# Fitting a minibinder to an ABC transporter ATP-binding protein

How does a small helical protein grip a surface where greasy side chains lie among charged ones? Covering nonpolar atoms releases water and generally favors association, but covering a charge is costly unless a polar partner replaces that water. This is the problem posed by our site, a patch of helix, strand and loop on an ABC transporter ATP-binding protein, or possibly one domain of it.

The target sequence: MINYKRHRRAVERLYEDKCTISRMVDVVKPSGEKRKELQAVYTDQSCKLSQKALASNGQTETANNIAYETKLFIAPEMEIRQGDTIEVTRYGRMLKFIAGEPFVYGSHQEVSMQRKGKA

The starting 69-residue minibinder: SKQLYKEVLEKMKGMTFDERGDYVKELKKQKNLSDDFIDFIADVMIDAAKKIPDFTQVVKAFPQVYKNN

The two are predicted to dock like this:
Amino acid sequence: MINYKRHRRAVERLYEDKCTISRMVDVVKPSGEKRKELQAVYTDQSCKLSQKALASNGQTETANNIAYETKLFIAPEMEIRQGDTIEVTRYGRMLKFIAGEPFVYGSHQEVSMQRKGKA
Amino acid sequence: SKQLYKEVLEKMKGMTFDERGDYVKELKKQKNLSDDFIDFIADVMIDAAKKIPDFTQVVKAFPQVYKNN
Repeated sequence: MINYKRHRRAVERLYEDKCTISRMVDVVKPSGEKRKELQAVYTDQSCKLSQKALASNGQTETANNIAYETKLFIAPEMEIRQGDTIEVTRYGRMLKFIAGEPFVYGSHQEVSMQRKGKA
Repeated sequence: SKQLYKEVLEKMKGMTFDERGDYVKELKKQKNLSDDFIDFIADVMIDAAKKIPDFTQVVKAFPQVYKNN
């Protein structure tokens, strides 16, 4: 049996990143006009951005074609939905991602992500 | 004892992250470890965890520190 409370605390000590999670919501303007607007639903959340090489290192045809599995590790209480915009900041550098399907565990959740627009 | 703390620290520094998980599992079978000692082990593993780019490996290994036998 895993002591999830202590495990969670240990893992959270490694959360060096911050993120803002946003999603499109329906808003009604004062004129009565209905629009979809991107709104932050969670801000300034402690998290860990993780990347895993999907192919054997050194087997890429070029360095810029290495495929990565990108995941967010974050507290399990937040309701993250596929399609959410996730802005992750590490030491002042910000990257944008689109959330995939989350998997929730006792100590955390893991959210697969794709980079939003290759720069 | 103080000697056990030093011995564990030196051994774990020479190990890969997966080896550290296995070492902790074996140590817990041989000894009744206090919560304070287990938190010390977690601290040592956190130092190594910062070097692991695939955080999934880190999250898989940490439960061994806190798993009840």

Every structure here, like every gain, loss or tie, is estimated by computation rather than measured. In each round, a script makes swaps in the binder's parent sequence, the best design so far. The starting design has no reliably predicted position on the target.

## Helix 3, helix 4 and the loop between them

Is the interaction with the target likely to be reinforced by D39E+P53D? No, it is likely left as is. Binder position 39, in helix 3, gets a longer acid, and loop position 53 trades a rigid proline for an acid. Neither design docks convincingly, so there are no contacts to compare, and the starting sequence remains the parent.

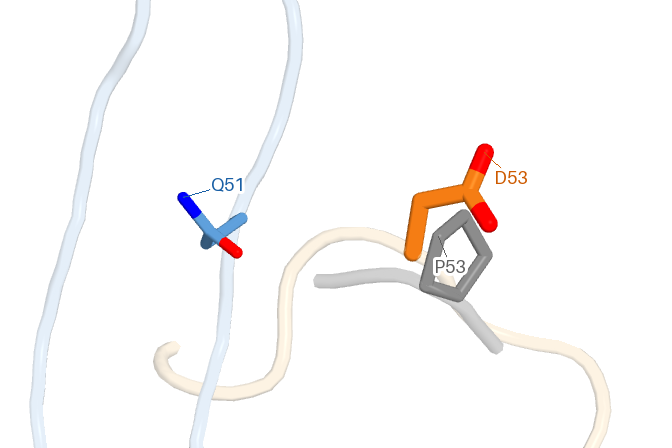
P53D near target Q51, with the old side chain in gray, the new one in orange and the target in blue. These views use one predicted model apiece and draw its polar contacts as dashes; the text follows the consensus of the predictions, so the two can differ.

How does P53D+P63K affect the predicted favorability of binding? It goes up sharply, and this variant becomes the parent sequence. A defined complex appears, in which the backbone of binder D53 hydrogen-bonds to target S50. Binder K63, in helix 4, rests against target I2 and H7, and its backbone hydrogen-bonds to H7. Proline lacks an amide hydrogen and disrupts helices, so removing it here may let helix 4 sit properly, though the paired swaps leave the credit uncertain.

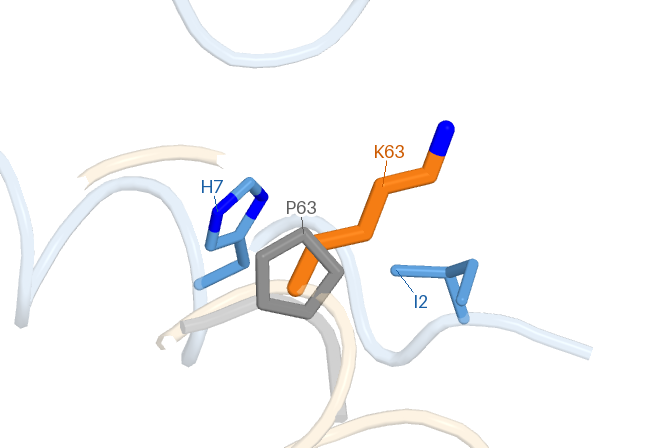
P63K beside target I2 and H7.

Does A49I+D53L retain, exceed or fall short of the parent's predicted binding? It falls far short. Binder A49, in helix 3, nestles against target L14, whereas isoleucine only grazes it. Leucine at 53 loses the backbone bond to target S50. Binder F62 picks up target V11, but binder I46 and K50 lose their hold on target R13 and L14. Larger greasy side chains may be pushing this end of helix 3 away.

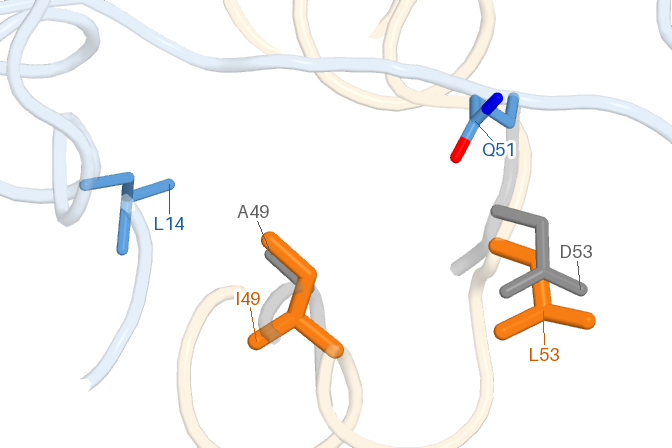
D53L and A49I with target L14 and Q51.

Which way does D39F+D53E+V59F shift predicted affinity? Steeply downward. Binder E53 adds a backbone bond to target Q51 and a salt bridge to target R90, but F39 gives up the aspartate's salt bridge to target R6. In helix 4, F59 leans on target H7 and H108, abandoning valine's packing against target V11 and F73. Binder Y66 also loses its backbone bond to target N3, suggesting that the bulky ring displaces the helix.

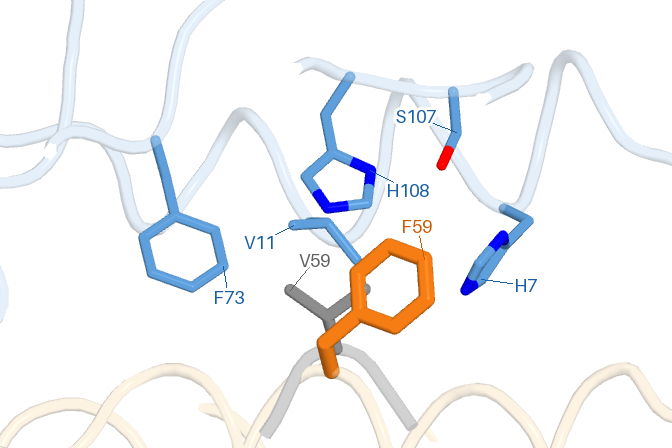
V59F among target H7, V11, F73, S107 and H108.

Is the interaction likely to be reinforced by D54E+F55Y? No, it is likely much undermined, and no dependable complex emerges. In the parent, loop residue D54 forms a salt bridge with target K52. Binder F55, in helix 4, fills a pocket lined by target V11, L14, Y15, K48 and F73. Tyrosine's hydroxyl may be hard to bury there, although the longer acid could also be responsible.

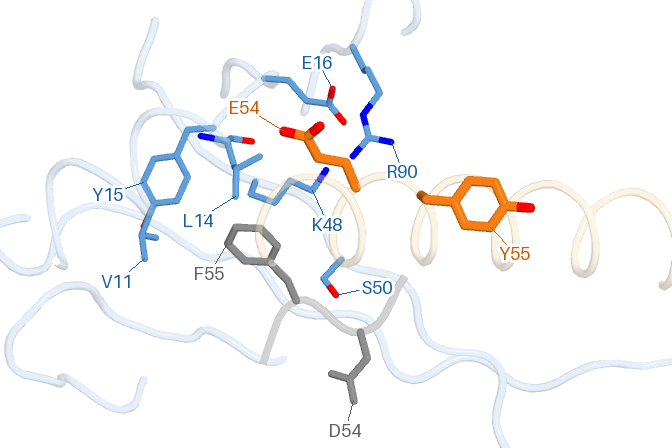
F55Y and D54E laid onto the parent's pose, near target V11, L14, Y15, K48 and S50.

## Contacts along the target's helix and strands

What does D35Q+K50W+T56M do to the computed favorability of binding? It goes down, and the binder sits differently. In helix 3, Q35 loses aspartate's salt bridge to target R6, while W50 lies against target R13 where lysine lay against L14. Binder M56 presses on target F73, which threonine only brushed. With the whole pose shifted, no single swap can be blamed.

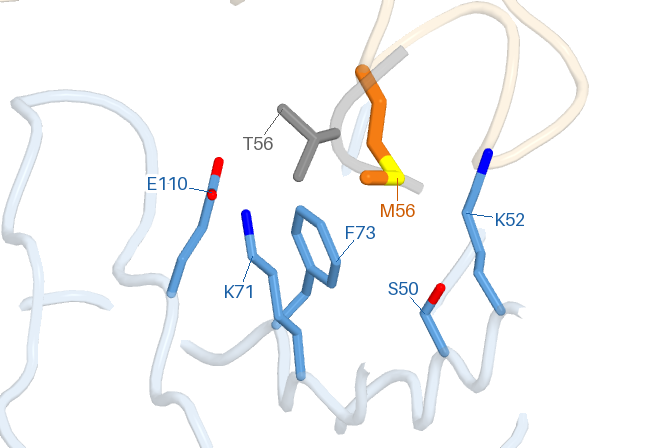
T56M near target S50, K52, K71, F73 and E110.

Is A49L+T56I expected to match, exceed or fall short of the parent's binding? It falls short by a wide margin, with no trustworthy docking. Binder A49 fits against target L14, and T56 skims target K71, F73 and E110. Leucine may crowd the first spot, while isoleucine brings a purely nonpolar group beside charged residues at the second.

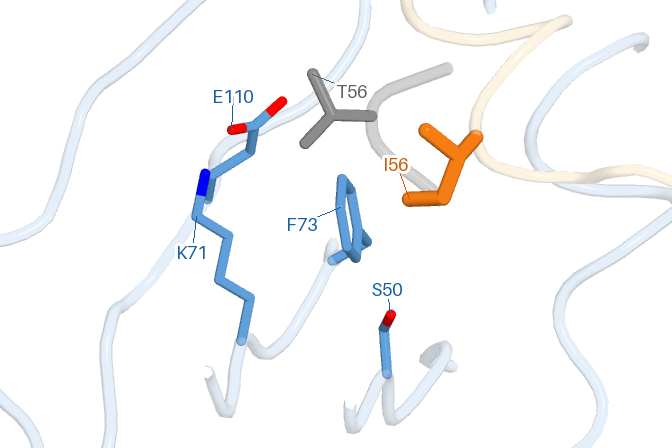
T56I beside target S50, K71, F73 and E110.

In which direction does D53H+F55I move predicted affinity? Far downward, and the model can no longer place the binder with confidence. Both parent residues hydrogen-bond to target S50 through their backbones, and F55 also fills the pocket. Branched isoleucine is a poor copy of a flat ring, so one plausible reading is that this whole segment loses its seat.

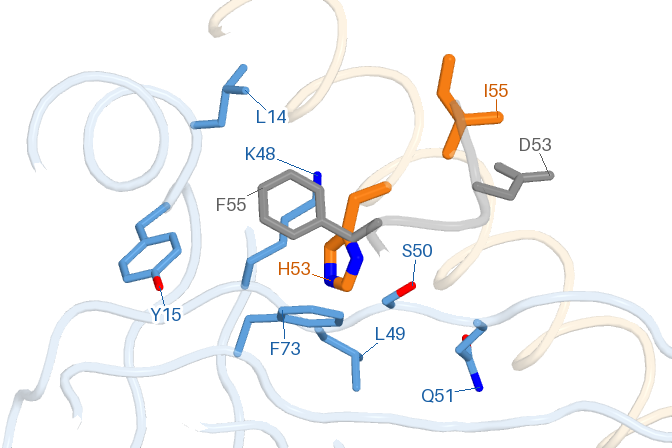
F55I and D53H overlaid on the parent's pose, with target L14, Y15, K48, S50, Q51 and F73.

Is F55I+N69V likely to strengthen the interaction? No, it likely weakens it greatly. Binder I55 still reaches target L14, K48 and F73, but loses V11, Y15 and the backbone bond to S50. Binder V58 takes up contact with target L14 as A49 lets go. Since the binder's last residue makes no lasting contact in either form, an underfilled pocket is the likelier cause.

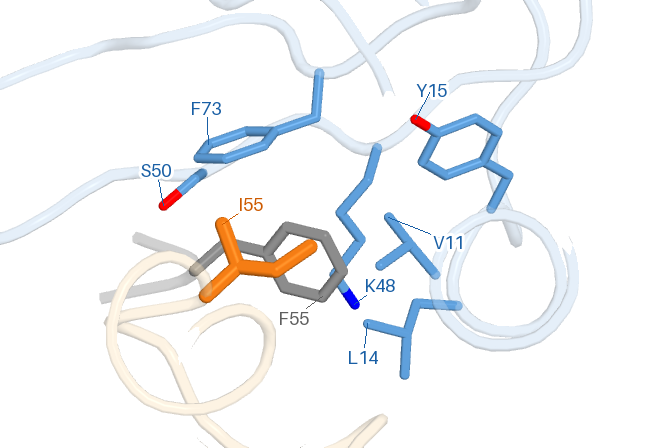
F55I among target V11, L14, Y15, K48, S50 and F73.

How does the modelled favorability of binding respond to V59D+K67H? It goes down. Binder D59 hydrogen-bonds to target H7 and H108, but leaves target V11 and brings its negative charge near target E110. Binder K63 also loses its backbone bond to target H7. Position 67, in the tail, touches target I2 either way, so the new hydrogen bonds probably fail to pay for lost packing and repulsion.

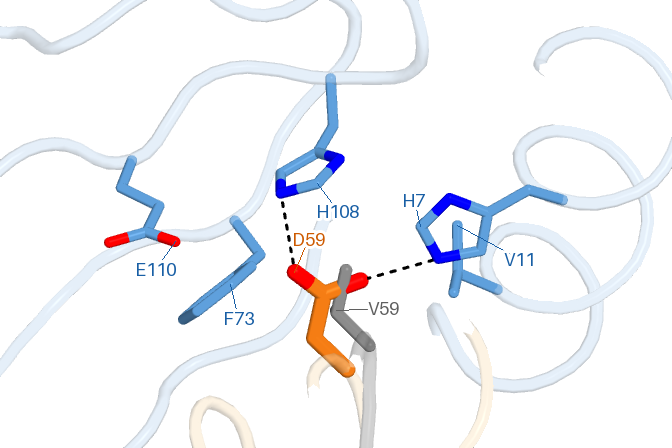
V59D with target H7, V11, F73, H108 and E110.

## The target's N-terminal segment and the connecting loop

Does D53P+K63E keep, surpass or fall below the parent's predicted binding? It roughly keeps it, and the parent sequence stays. Binder P53 preserves the backbone bond to target S50, and E63 makes the same contacts with target I2 and H7 as lysine. Restoring one proline and reversing a charge thus appear to cost little, which suggests that the earlier gain came mainly from removing proline at 63.

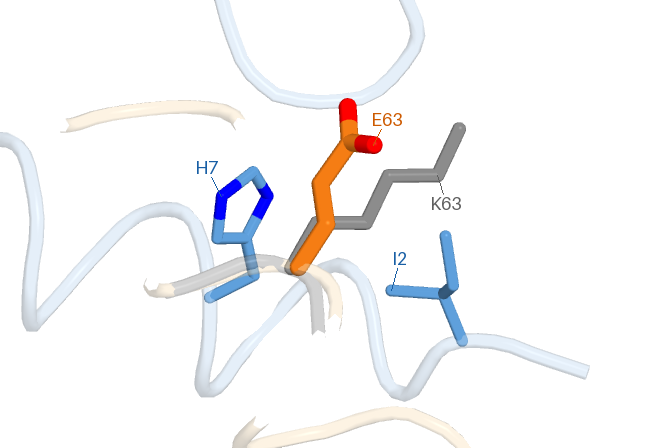
K63E beside target I2 and H7.

Which way is D35L+N69Q predicted to shift affinity? Upward, making this the new parent sequence. Binder L35 gives up a salt bridge to target R6 but still packs against it, and arginine's long stem can suit a nonpolar partner. Binder Q69 lightly touches target M1 and N3, while Y66 loses contact with target A10. These small changes do not clearly explain the gain.

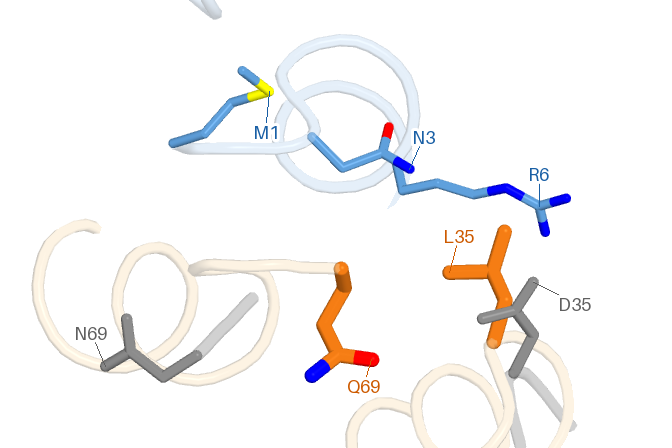
D35L and N69Q with target M1, N3 and R6.

Is the interaction likely to be reinforced by A49K+Y66M? No, it is likely badly undermined, and the binder finds no convincing position. Parent residue Y66, in helix 4, lies against target R6 and H7 and bonds backbone to backbone with target N3. Methionine lacks that broad ring, while lysine at 49 puts length and charge beside target L14. Either could be the trouble.

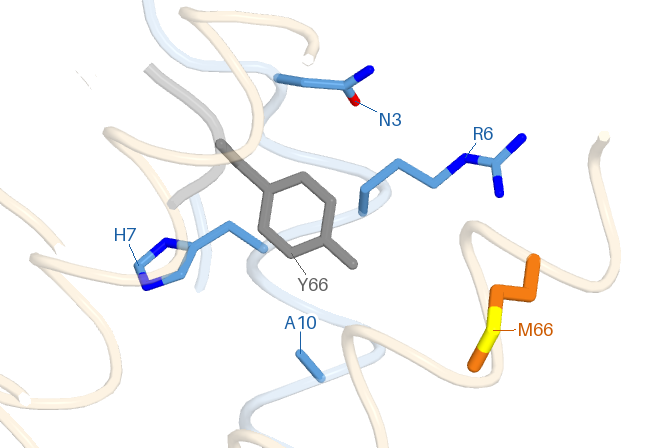
Y66M laid onto the parent's pose, near target N3, R6, H7 and A10.

How is the predicted favorability of binding affected by K50E+D54L? It drops heavily, leaving the docking uncertain. Binder K50 lies against target L14, and glutamate offers a shorter nonpolar stem. Leucine at 54 removes an acid near target E69, but also forfeits the salt bridge to target K52, which may be the greater cost.

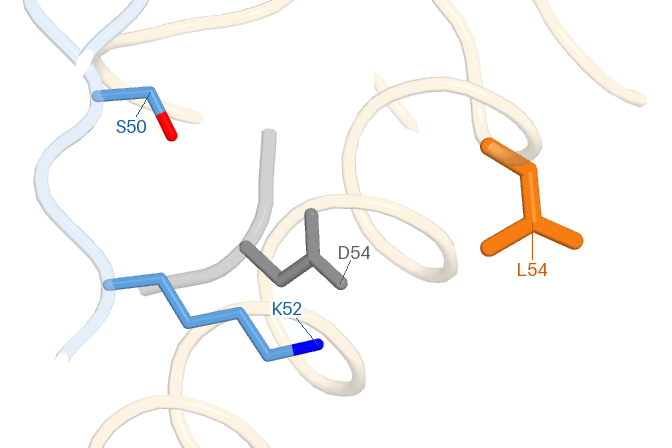
D54L superimposed on the parent's pose, beside target S50 and K52.

Does D53E+F55N retain, exceed or fall short of the parent's modelled binding? It falls far short, and the binder moves to another pose. Binder E53 now meets target I2, Y4 and Y105 and hydrogen-bonds to target G106 and S107, while N55 holds on to nothing. A small polar amide presumably cannot anchor the binder in the pocket that phenylalanine filled.

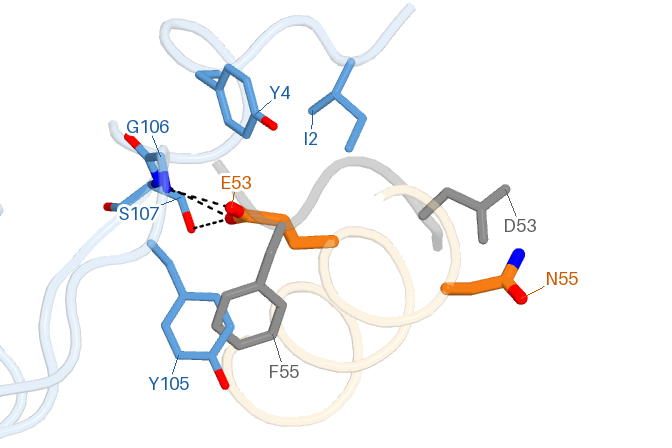
D53E and F55N, with the old binder laid onto the new pose, near target I2, Y4, Y105, G106 and S107.

## The faces and edges of the two helices

In which direction does A42I+T56S+K60E shift expected affinity? Upward, and all three swaps enter the parent sequence. Binder I42, in helix 3, just reaches target A10 and R13. Binder S56 skims target K71, F73 and E110 as threonine did, and position 60 stays clear of the target. Binder F62 gains contact with target V11, hinting at a snugger fit that cannot be assigned to one swap.

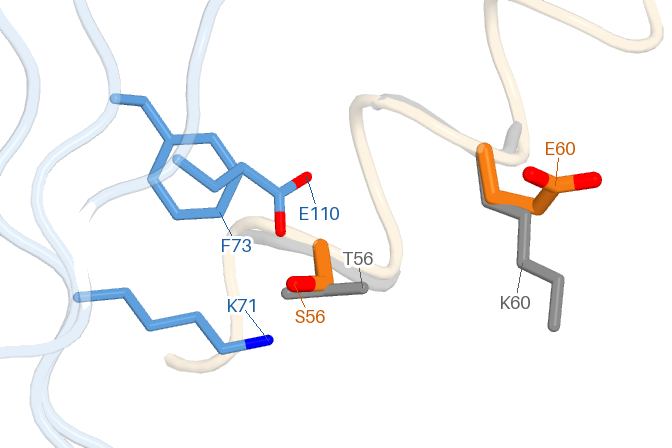
T56S and K60E with target K71, F73 and E110.

Is F62V+K63R likely to reinforce the interaction? No, it likely undermines it severely. Binder F62 spans target A10, V11 and L14, whereas valine reaches only H7. Binder R63 keeps its packing but loses the backbone bond to target H7, and Y66 loses its bond to target N3. Helix 3 gains contacts, including a salt bridge from D43 to target R9, but these apparently cannot replace what helix 4 loses.

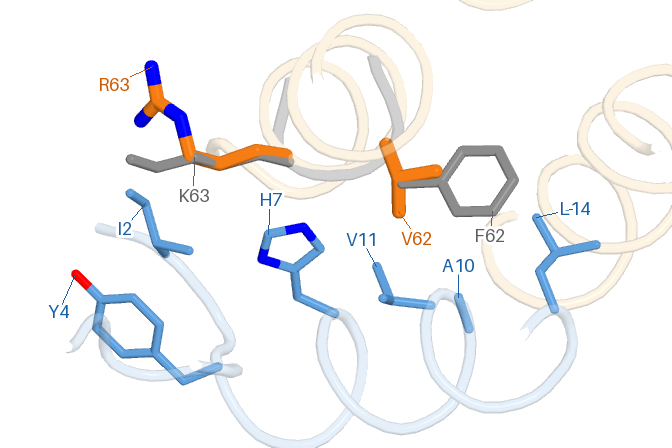
K63R and F62V among target I2, Y4, H7, A10, V11 and L14.

What happens to the computed favorability of binding with D39K+V59E? It plunges, and no reliable complex is predicted. Lysine at 39 replaces the acid paired with target R6 by a like charge. Glutamate at 59 puts a charge where valine packs against target V11 and F73. Both look like chemical mismatches.

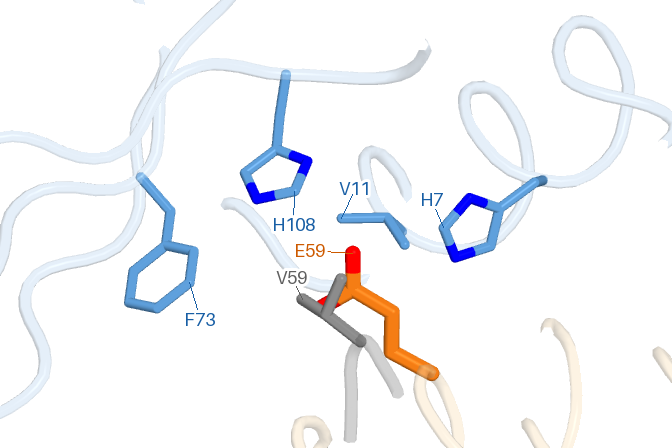
V59E overlaid on the parent's pose, with target H7, V11, F73 and H108.

## What this target wants from a binder

The best design overall carries D35L+A42I+P53D+T56S+K60E+P63K+N69Q. It has a confidently modelled interface and is predicted to bind far better than the start.

Its sequence: SKQLYKEVLEKMKGMTFDERGDYVKELKKQKNLSLDFIDFIIDVMIDAAKKIDDFSQVVEAFKQVYKNQ

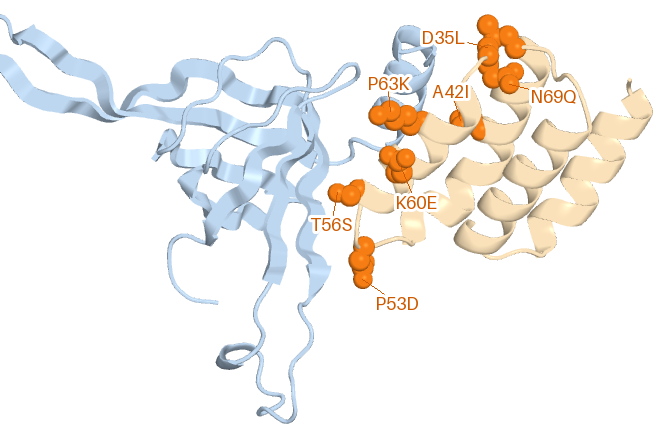
The final complex, with the target in pale blue, the binder in pale orange and side chains that differ from the start as orange spheres.

The predictions favor a nonpolar core on binder helix 4: phenylalanine at 55 for the pocket around target Y15 and F73, compact valine at 59, and phenylalanine at 62 over target A10, V11 and L14. Binder Y66 and the tail extend the interface along the target's N-terminus. On helix 3, I46, a small A49 and the stem of K50 cover target L14.

Around this core, they favor binder acids D39, D43 and D54 facing target R6, R13 and K52, with leucine suiting position 35. Position 56 does best with a small polar residue. Positions 53 and 63 seem less particular about charge, provided their backbone bonds survive.

Because the swaps came in groups, each preference is an inference. With that caution, the predictions argue against proline at 63, replacing the rings at 55, 62 or 66, enlarging 49, and putting bulk or negative charge at 59. Extra hydrogen bonds or salt bridges are not predicted to rescue a design whose core packing is disturbed.